Substitutions in a minibinder against lysozyme

The target is a lysozyme from Betaproteobacteria: MALTNKQRAGWCAIAVTIVGGFEGLRQAAYLDPVGIPTICFGETKGVRMGQRATLAQCDAMLASSLQLANHAVDDCIRAPLPDYRRAALVSFAYNVGQTSLCGSTLARKLNAGDTLGGCDELLRWTYAKGIKLPGLVKRRQAERNLCLVGAT

The starting minibinder is: MTYDDLSEDARAYLERLQADKRGFSDENIEALRVIFSALLGDLSPEEERLFAIVVDPDSTAEEFIDAYVALMERAAERGTSAWRFQRNLNR

This is the structural model for those sequences.
Amino acid sequence: MALTNKQRAGWCAIAVTIVGGFEGLRQAAYLDPVGIPTICFGETKGVRMGQRATLAQCDAMLASSLQLANHAVDDCIRAPLPDYRRAALVSFAYNVGQTSLCGSTLARKLNAGDTLGGCDELLRWTYAKGIKLPGLVKRRQAERNLCLVGAT
Amino acid sequence: MTYDDLSEDARAYLERLQADKRGFSDENIEALRVIFSALLGDLSPEEERLFAIVVDPDSTAEEFIDAYVALMERAAERGTSAWRFQRNLNR
Repeated sequence: MALTNKQRAGWCAIAVTIVGGFEGLRQAAYLDPVGIPTICFGETKGVRMGQRATLAQCDAMLASSLQLANHAVDDCIRAPLPDYRRAALVSFAYNVGQTSLCGSTLARKLNAGDTLGGCDELLRWTYAKGIKLPGLVKRRQAERNLCLVGAT
Repeated sequence: MTYDDLSEDARAYLERLQADKRGFSDENIEALRVIFSALLGDLSPEEERLFAIVVDPDSTAEEFIDAYVALMERAAERGTSAWRFQRNLNR
């Protein structure tokens, strides 16, 4: 679902920017490295090869996924979140999922009022299958810096 | 790629991105700078100029789109983004 002009809160616009930047955009279905049909901003559900999407369709799919991630943030994080911090956590939850977010030391520290310590926990989430990935390092650094806009 | 090279679909999407950030606070503008710095590294003087256009509430749609797309193309050249817009095709 596309965002309306009446959605003035910046978390969603910021989240679209960071997620779109790191996930990239392809309007024609392609196979990811392990052979999964993928489209738009990294969407895989129901995707088949030969499928194409308009940018409006890609935008709507991302908006839906970010709303789901935002619900996860609301479920896991009880601390007040300015737009930029909410966007950082939404980007993280989109990438790692609600179970990981809710169970994280990040969530515990933020809920205890430790904003700096909580945002710094993002830097730990850089492994896939036991291997530290440079792409995840770069993404987590971006999310951490976004989490702390105005504090550094 | 510039405004004239883009499909109607891409132009409409980018115009919505421009509208969504209208009225951003200084903190939310700084958030955008953090994102572009992550994608591009330290911004060159040209990239700073492009970013200024992206966040300027008085930029026309064409000015915004040209600047935004140029920044994203630079990120793609550095391998930090796989962002690709479909070209207008006269077919």

All structures and binding outcomes here are computational estimates, and none has been measured.

Round 1. We change the binder's Asp9 to Thr in helix 1, and Ile35 to Asn and Leu39 to Met in helix 2. Predicted affinity is far lower, and no reliable pose emerges. In the starting design, Ile35 rests against the target's Thr17, Ile18 and Leu146, and Leu39 against its Gly21 and Phe22. A polar asparagine probably suits that greasy patch poorly, but we cannot separate the three effects. The starting design remains our template.

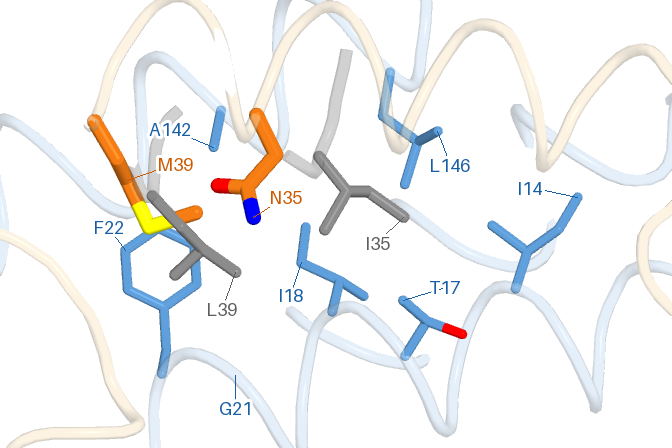
Ile35 to Asn and Leu39 to Met, overlaid on the earlier pose near Thr17, Ile18, Phe22 and Leu146, with old side chains gray, new ones orange and target residues blue. Dashes in these pictures mark polar contacts in a single prediction; the description keeps to bonds found in a majority of the models.

Round 2. Now Asp9 goes to Gln, alone. This ranks far worse. Aspartate hydrogen-bonds to the backbone of the target's Leu55, whereas glutamine finds no lasting partner and the binder docks differently. The longer, neutral side chain may be unable to support the original arrangement.

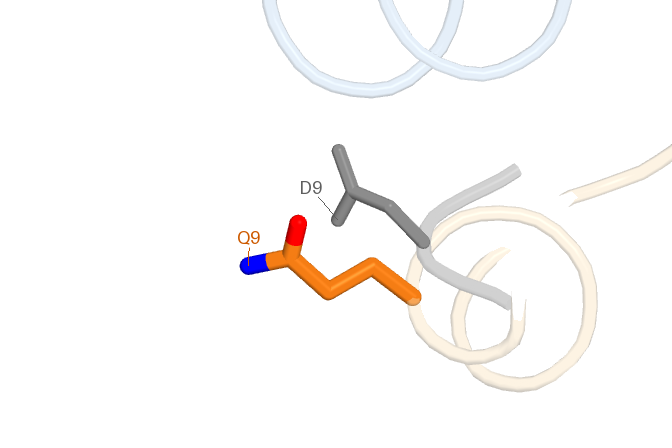
Asp9 to Gln, with the old binder overlaid on the new pose and no target residue near enough to draw.

Round 3. In the loop after helix 1, we take Phe24 to Tyr. The variant underperforms badly in silico. Phenylalanine lies against the target's Ala13 and Ile14, but tyrosine keeps no consistent contact. The pose shifts, and the binder's Thr80 leaves the target's Lys138. This nonpolar spot seems to have no place for an added hydroxyl.

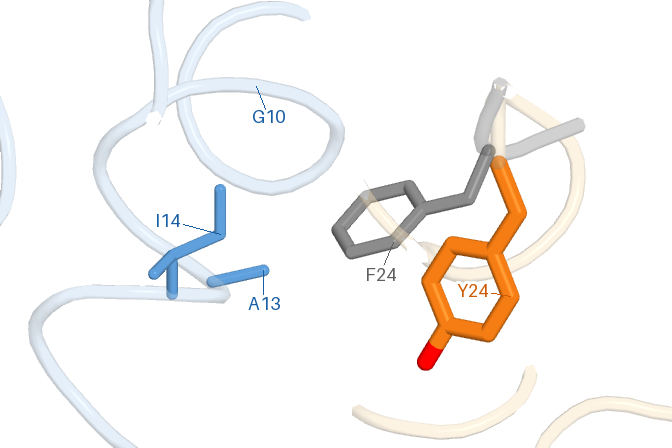
Phe24 to Tyr, with the target's Gly10, Ala13 and Ile14.

Round 4. Back in helix 1, we change Ala10 to Met. Predicted affinity is higher, and this becomes the template. Alanine only grazes the target's Leu55, while methionine packs against it, so the longer hydrophobic side chain plausibly fills a gap. The binder's Asp9 loses its hydrogen bond to Leu55, which suggests that bond is dispensable here.

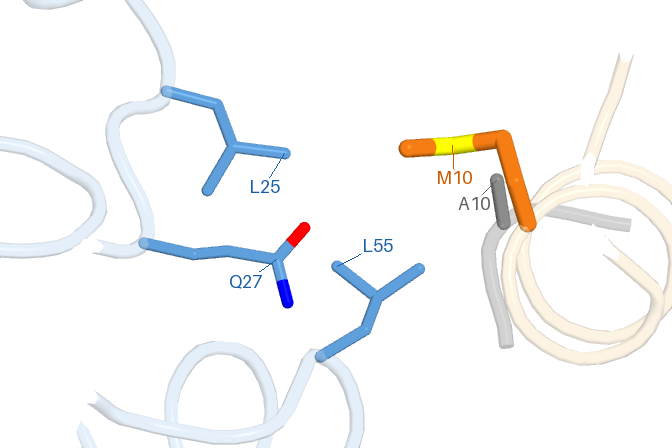
Ala10 to Met, with the target's Leu25, Gln27 and Leu55.

Round 5. We combine Lys21 to Ile in helix 1 with Ala82 to Lys and Trp83 to Met in helix 4. The design ranks better, and all three carry forward. Position 21 goes from brushing the target's Thr17 to brushing its Ala13, and the other two make no stable contact in either this variant or its template. The pose shifts, though: the binder's Met10, Leu17 and Ile35 gain packing on the target's Asp59, Ala13 and Ile14, respectively. Meanwhile the binder's Tyr13 leaves Leu55, and its Arg16 loses a salt bridge to Asp59. The reseating may explain the gain, but no single substitution can take credit.

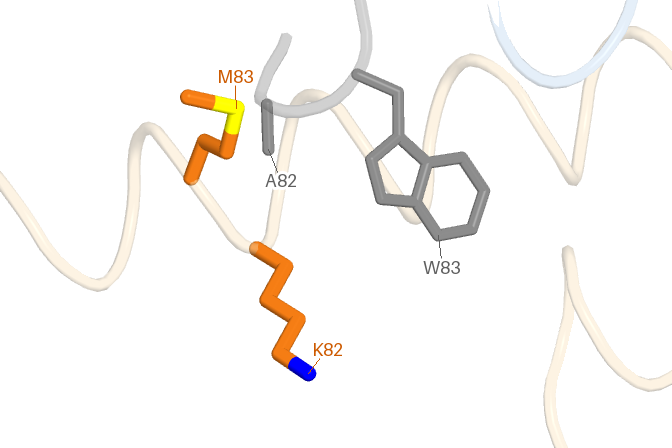
Trp83 to Met and Ala82 to Lys, with the old binder overlaid on the new pose and no target residue close enough to show.

Round 6. Next comes Asp20 to Ala, in helix 1. Predicted affinity is lower. Aspartate sits against the target's Arg8, whereas alanine merely skims its Ala13, and the pose moves. A negative charge beside that arginine is probably useful.

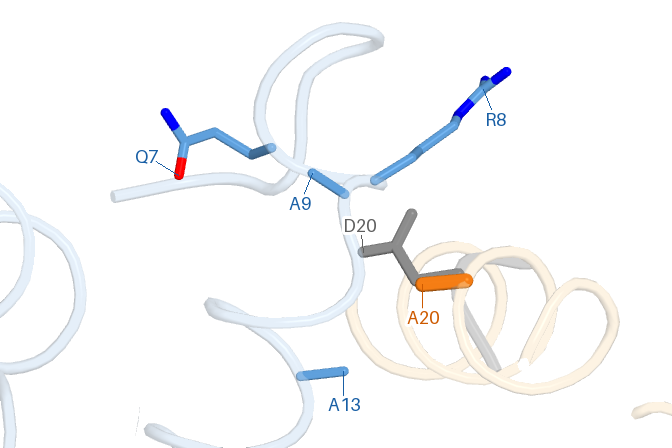
Asp20 to Ala, with the target's Arg8, Ala9 and Ala13.

Round 7. We change Tyr13 to Phe, also in helix 1. The ranking is essentially unchanged, so the template stays. Either ring packs against the target's Asp59, suggesting that the hydroxyl adds little. New contacts elsewhere, including the binder's Leu17 with the target's Val16, bring no clear benefit.

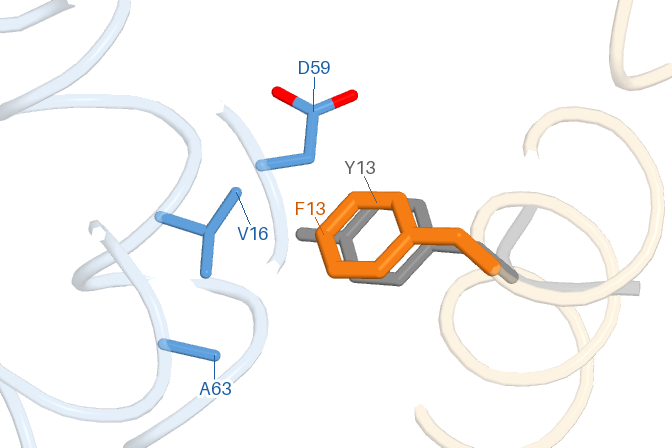
Tyr13 to Phe, with the target's Val16, Asp59 and Ala63.

Round 8. Tyr13 to Phe returns, with Ala19 to Glu in helix 1 and Tyr68 to Phe in helix 4. This combination underperforms in silico. Position 13 still meets the target's Asp59, and position 19 has no regular partner. Tyr68, however, hydrogen-bonds to the target's Thr17, which phenylalanine hardly reaches. The pose shifts, and the binder's Met10, Ile35 and Met72 lose some packing. Since Phe13 alone is neutral, the missing Tyr68 hydroxyl is the likeliest cause, though it is not isolated.

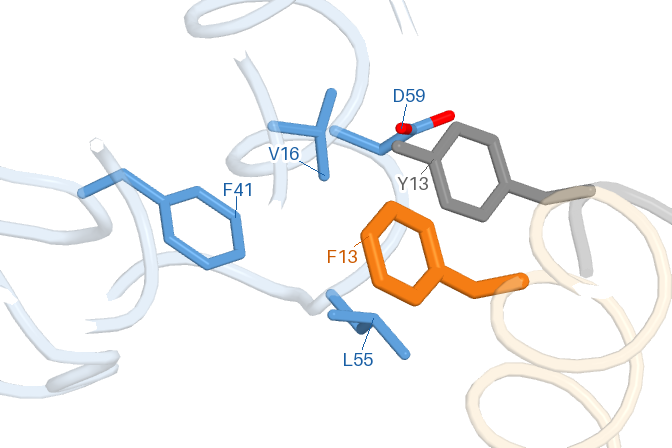
Tyr13 to Phe, with the target's Val16, Phe41, Leu55 and Asp59.

Round 9. We take Ala19 to Glu again, with Ala61 to Asp and Arg78 to Lys in helix 4. Predicted affinity is about level, and the template stands. The pose shifts, but none of these positions engages the target consistently, before or after. Glu19 appears tolerated, which adds to our suspicion of Phe68 in the previous round.

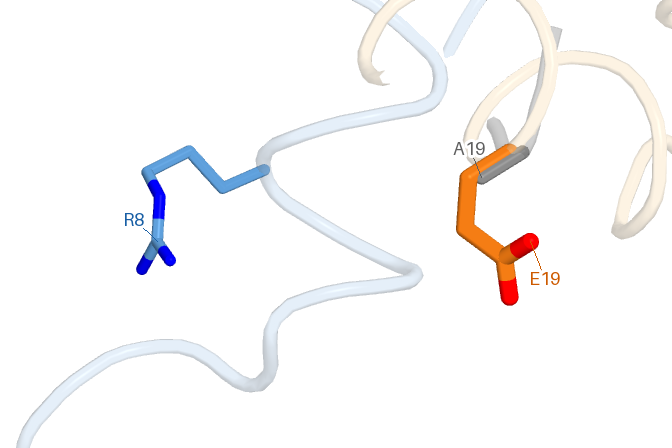
Ala19 to Glu, with the target's Arg8.

Round 10. In helix 2, Ala31 goes to Gly. It ranks about the same and is not kept. Alanine packs on the target's Ile14, while glycine only grazes its Leu146 and Val149. The binder's Leu32 and Val34 pick up Ile14 and Leu146, respectively, perhaps compensating for the missing methyl group.

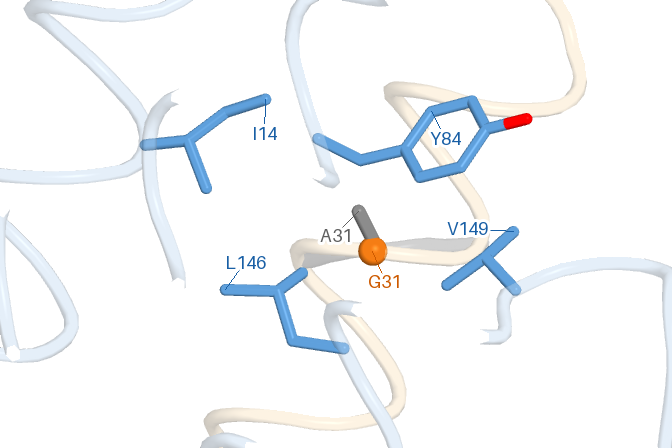
Ala31 to Gly, with the target's Ile14, Tyr84, Leu146 and Val149.

Round 11. We change Ser81 to Gly in helix 4. Performance in silico is comparable, and we keep the template. In the starting design this serine hydrogen-bonds to the backbone of the target's Gly21, but in the template it has no persistent contact, and neither does glycine. The pose moves, yet there seems little to lose here.

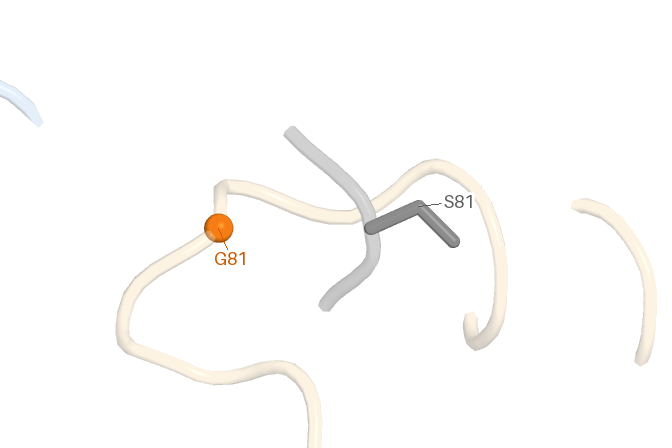
Ser81 to Gly, with the old binder overlaid on the new pose and no target residue within drawing range.

Round 12. We take Phe24 to His in the loop, with Glu27 to Arg and Leu32 to His in helix 2. Predicted affinity is much lower. His24 keeps the target's Gly10 but loses its Ala13 and Ile14, and position 32 moves from Thr17 onto those residues. Arg27 stays on the target's Tyr84 and adds a hydrogen bond to its Gly150 backbone. Polar histidines probably cover this hydrophobic surface poorly, echoing Tyr24, although the individual effects are unresolved.

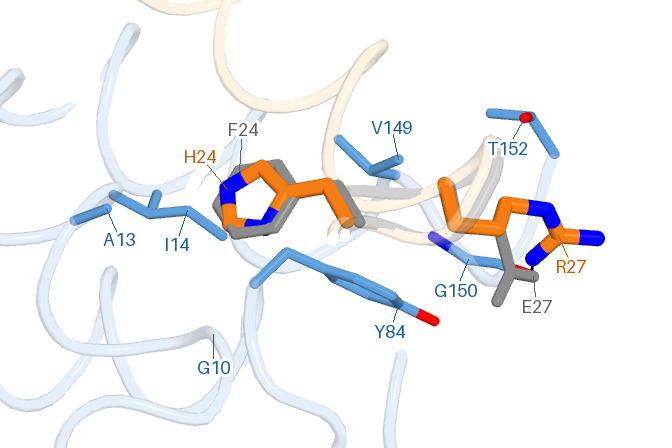
Phe24 to His and Glu27 to Arg, with target residues including Gly10, Ala13, Ile14, Tyr84 and Gly150.

Round 13. Here we combine Asp20 to Gln, Glu27 to Arg and Ala31 to Ser. The variant ranks far worse and cannot be placed with confidence. In the template, these positions meet the target's Arg8, Tyr84 and Ile14, respectively. Losing the charge beside Arg8 may hurt, as with Ala20. Arg27 also recurs from the previous round, so the blame remains uncertain.

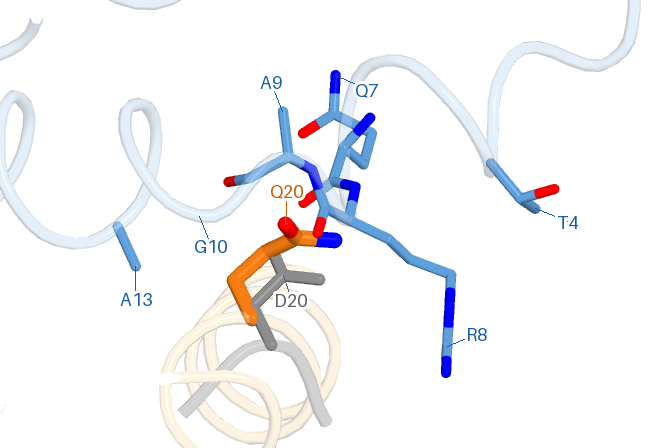
Asp20 to Gln, overlaid on the earlier pose, with target residues including Arg8, Ala9 and Ala13.

Round 14. Along helix 2, we change Phe36 to Tyr, Ala38 to Leu and Leu39 to Val. This underperforms by a wide margin in silico, with no dependable pose. In the template, Phe36 lies on the target's Thr17, Ala38 on its Ala142, and Leu39 on its Gly21 and Phe22. Leucine may crowd Ala142, valine may fall short of Phe22, or the new hydroxyl may fit poorly. We cannot tell which.

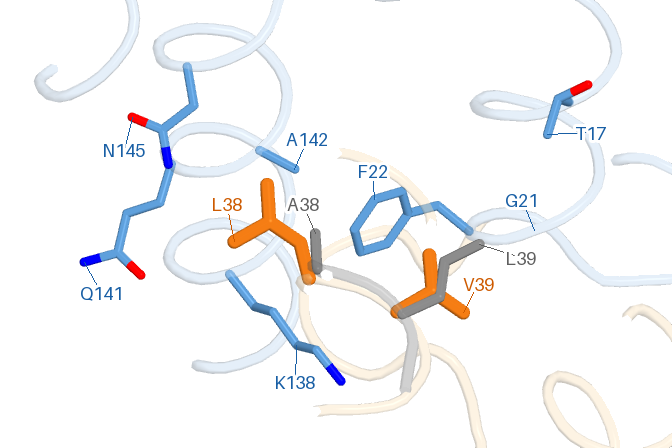
Leu39 to Val and Ala38 to Leu, overlaid on the earlier pose, with target residues including Gly21, Phe22 and Ala142.

Round 15. We take Ala19 to Phe in helix 1. Predicted affinity holds about steady, so the template is retained. Neither side chain settles against the target, and hydrophobic bulk without a partner appears to offer nothing.

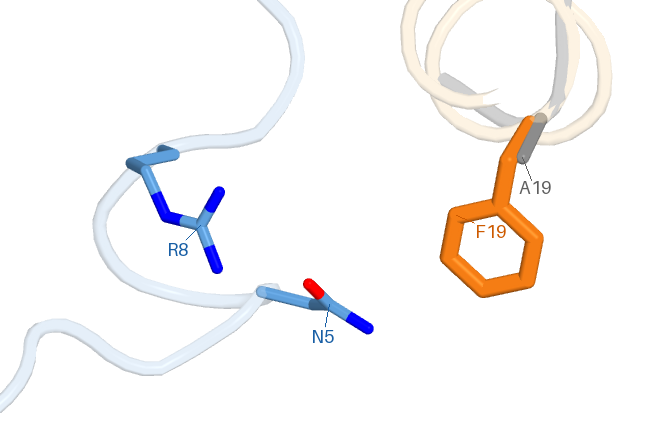
Ala19 to Phe, with the target's Asn5 and Arg8.

The best design overall comes from round 5 and carries Ala10 to Met, Lys21 to Ile, Ala82 to Lys and Trp83 to Met. It ranks far better than the start, and its interface is predicted with confidence.

Its sequence is: MTYDDLSEDMRAYLERLQADIRGFSDENIEALRVIFSALLGDLSPEEERLFAIVVDPDSTAEEFIDAYVALMERAAERGTSKMRFQRNLNR

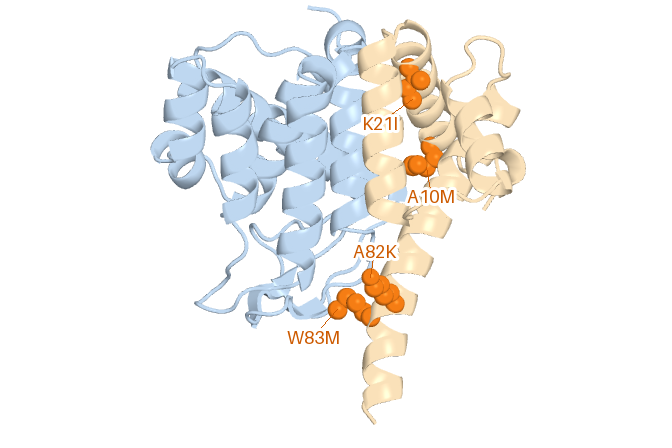
The final complex, with the target pale blue, the binder pale orange and side chains that differ from the start as orange spheres.

So what does this lysozyme want? The predictions favor nonpolar cover over its helical surface from Ala13 to Phe22 and the neighboring Ala142 and Leu146. The binder supplies this through Leu17, Phe24, Leu32, Ile35, Phe36, Ala38, Leu39 and Met72. Phe24 has the most direct support, since the helix 2 residues in this set change only in groups. The models also favor a long hydrophobic side chain at binder position 10, reaching the target's Leu55, and accept either Tyr or Phe at 13.

Among polar contacts, the predictions favor an acidic residue at binder position 20 beside the target's Arg8 and, less certainly, the Tyr68 hydroxyl at its Thr17. The binder's Asn28 hydrogen-bonds to the target's Asp83 in both the starting and final models, but is untested. Binder positions 19, 61, 78 and 81 tolerate the substitutions tried, and 31 accepts Gly as well as Ala. The predictions argue against a polar ring at 24, removing the charge at 20 and, on the starting pose, glutamine at 9. More tentatively, they discourage arginine at 27 and changing the size or polarity of several packed helix 2 residues at once.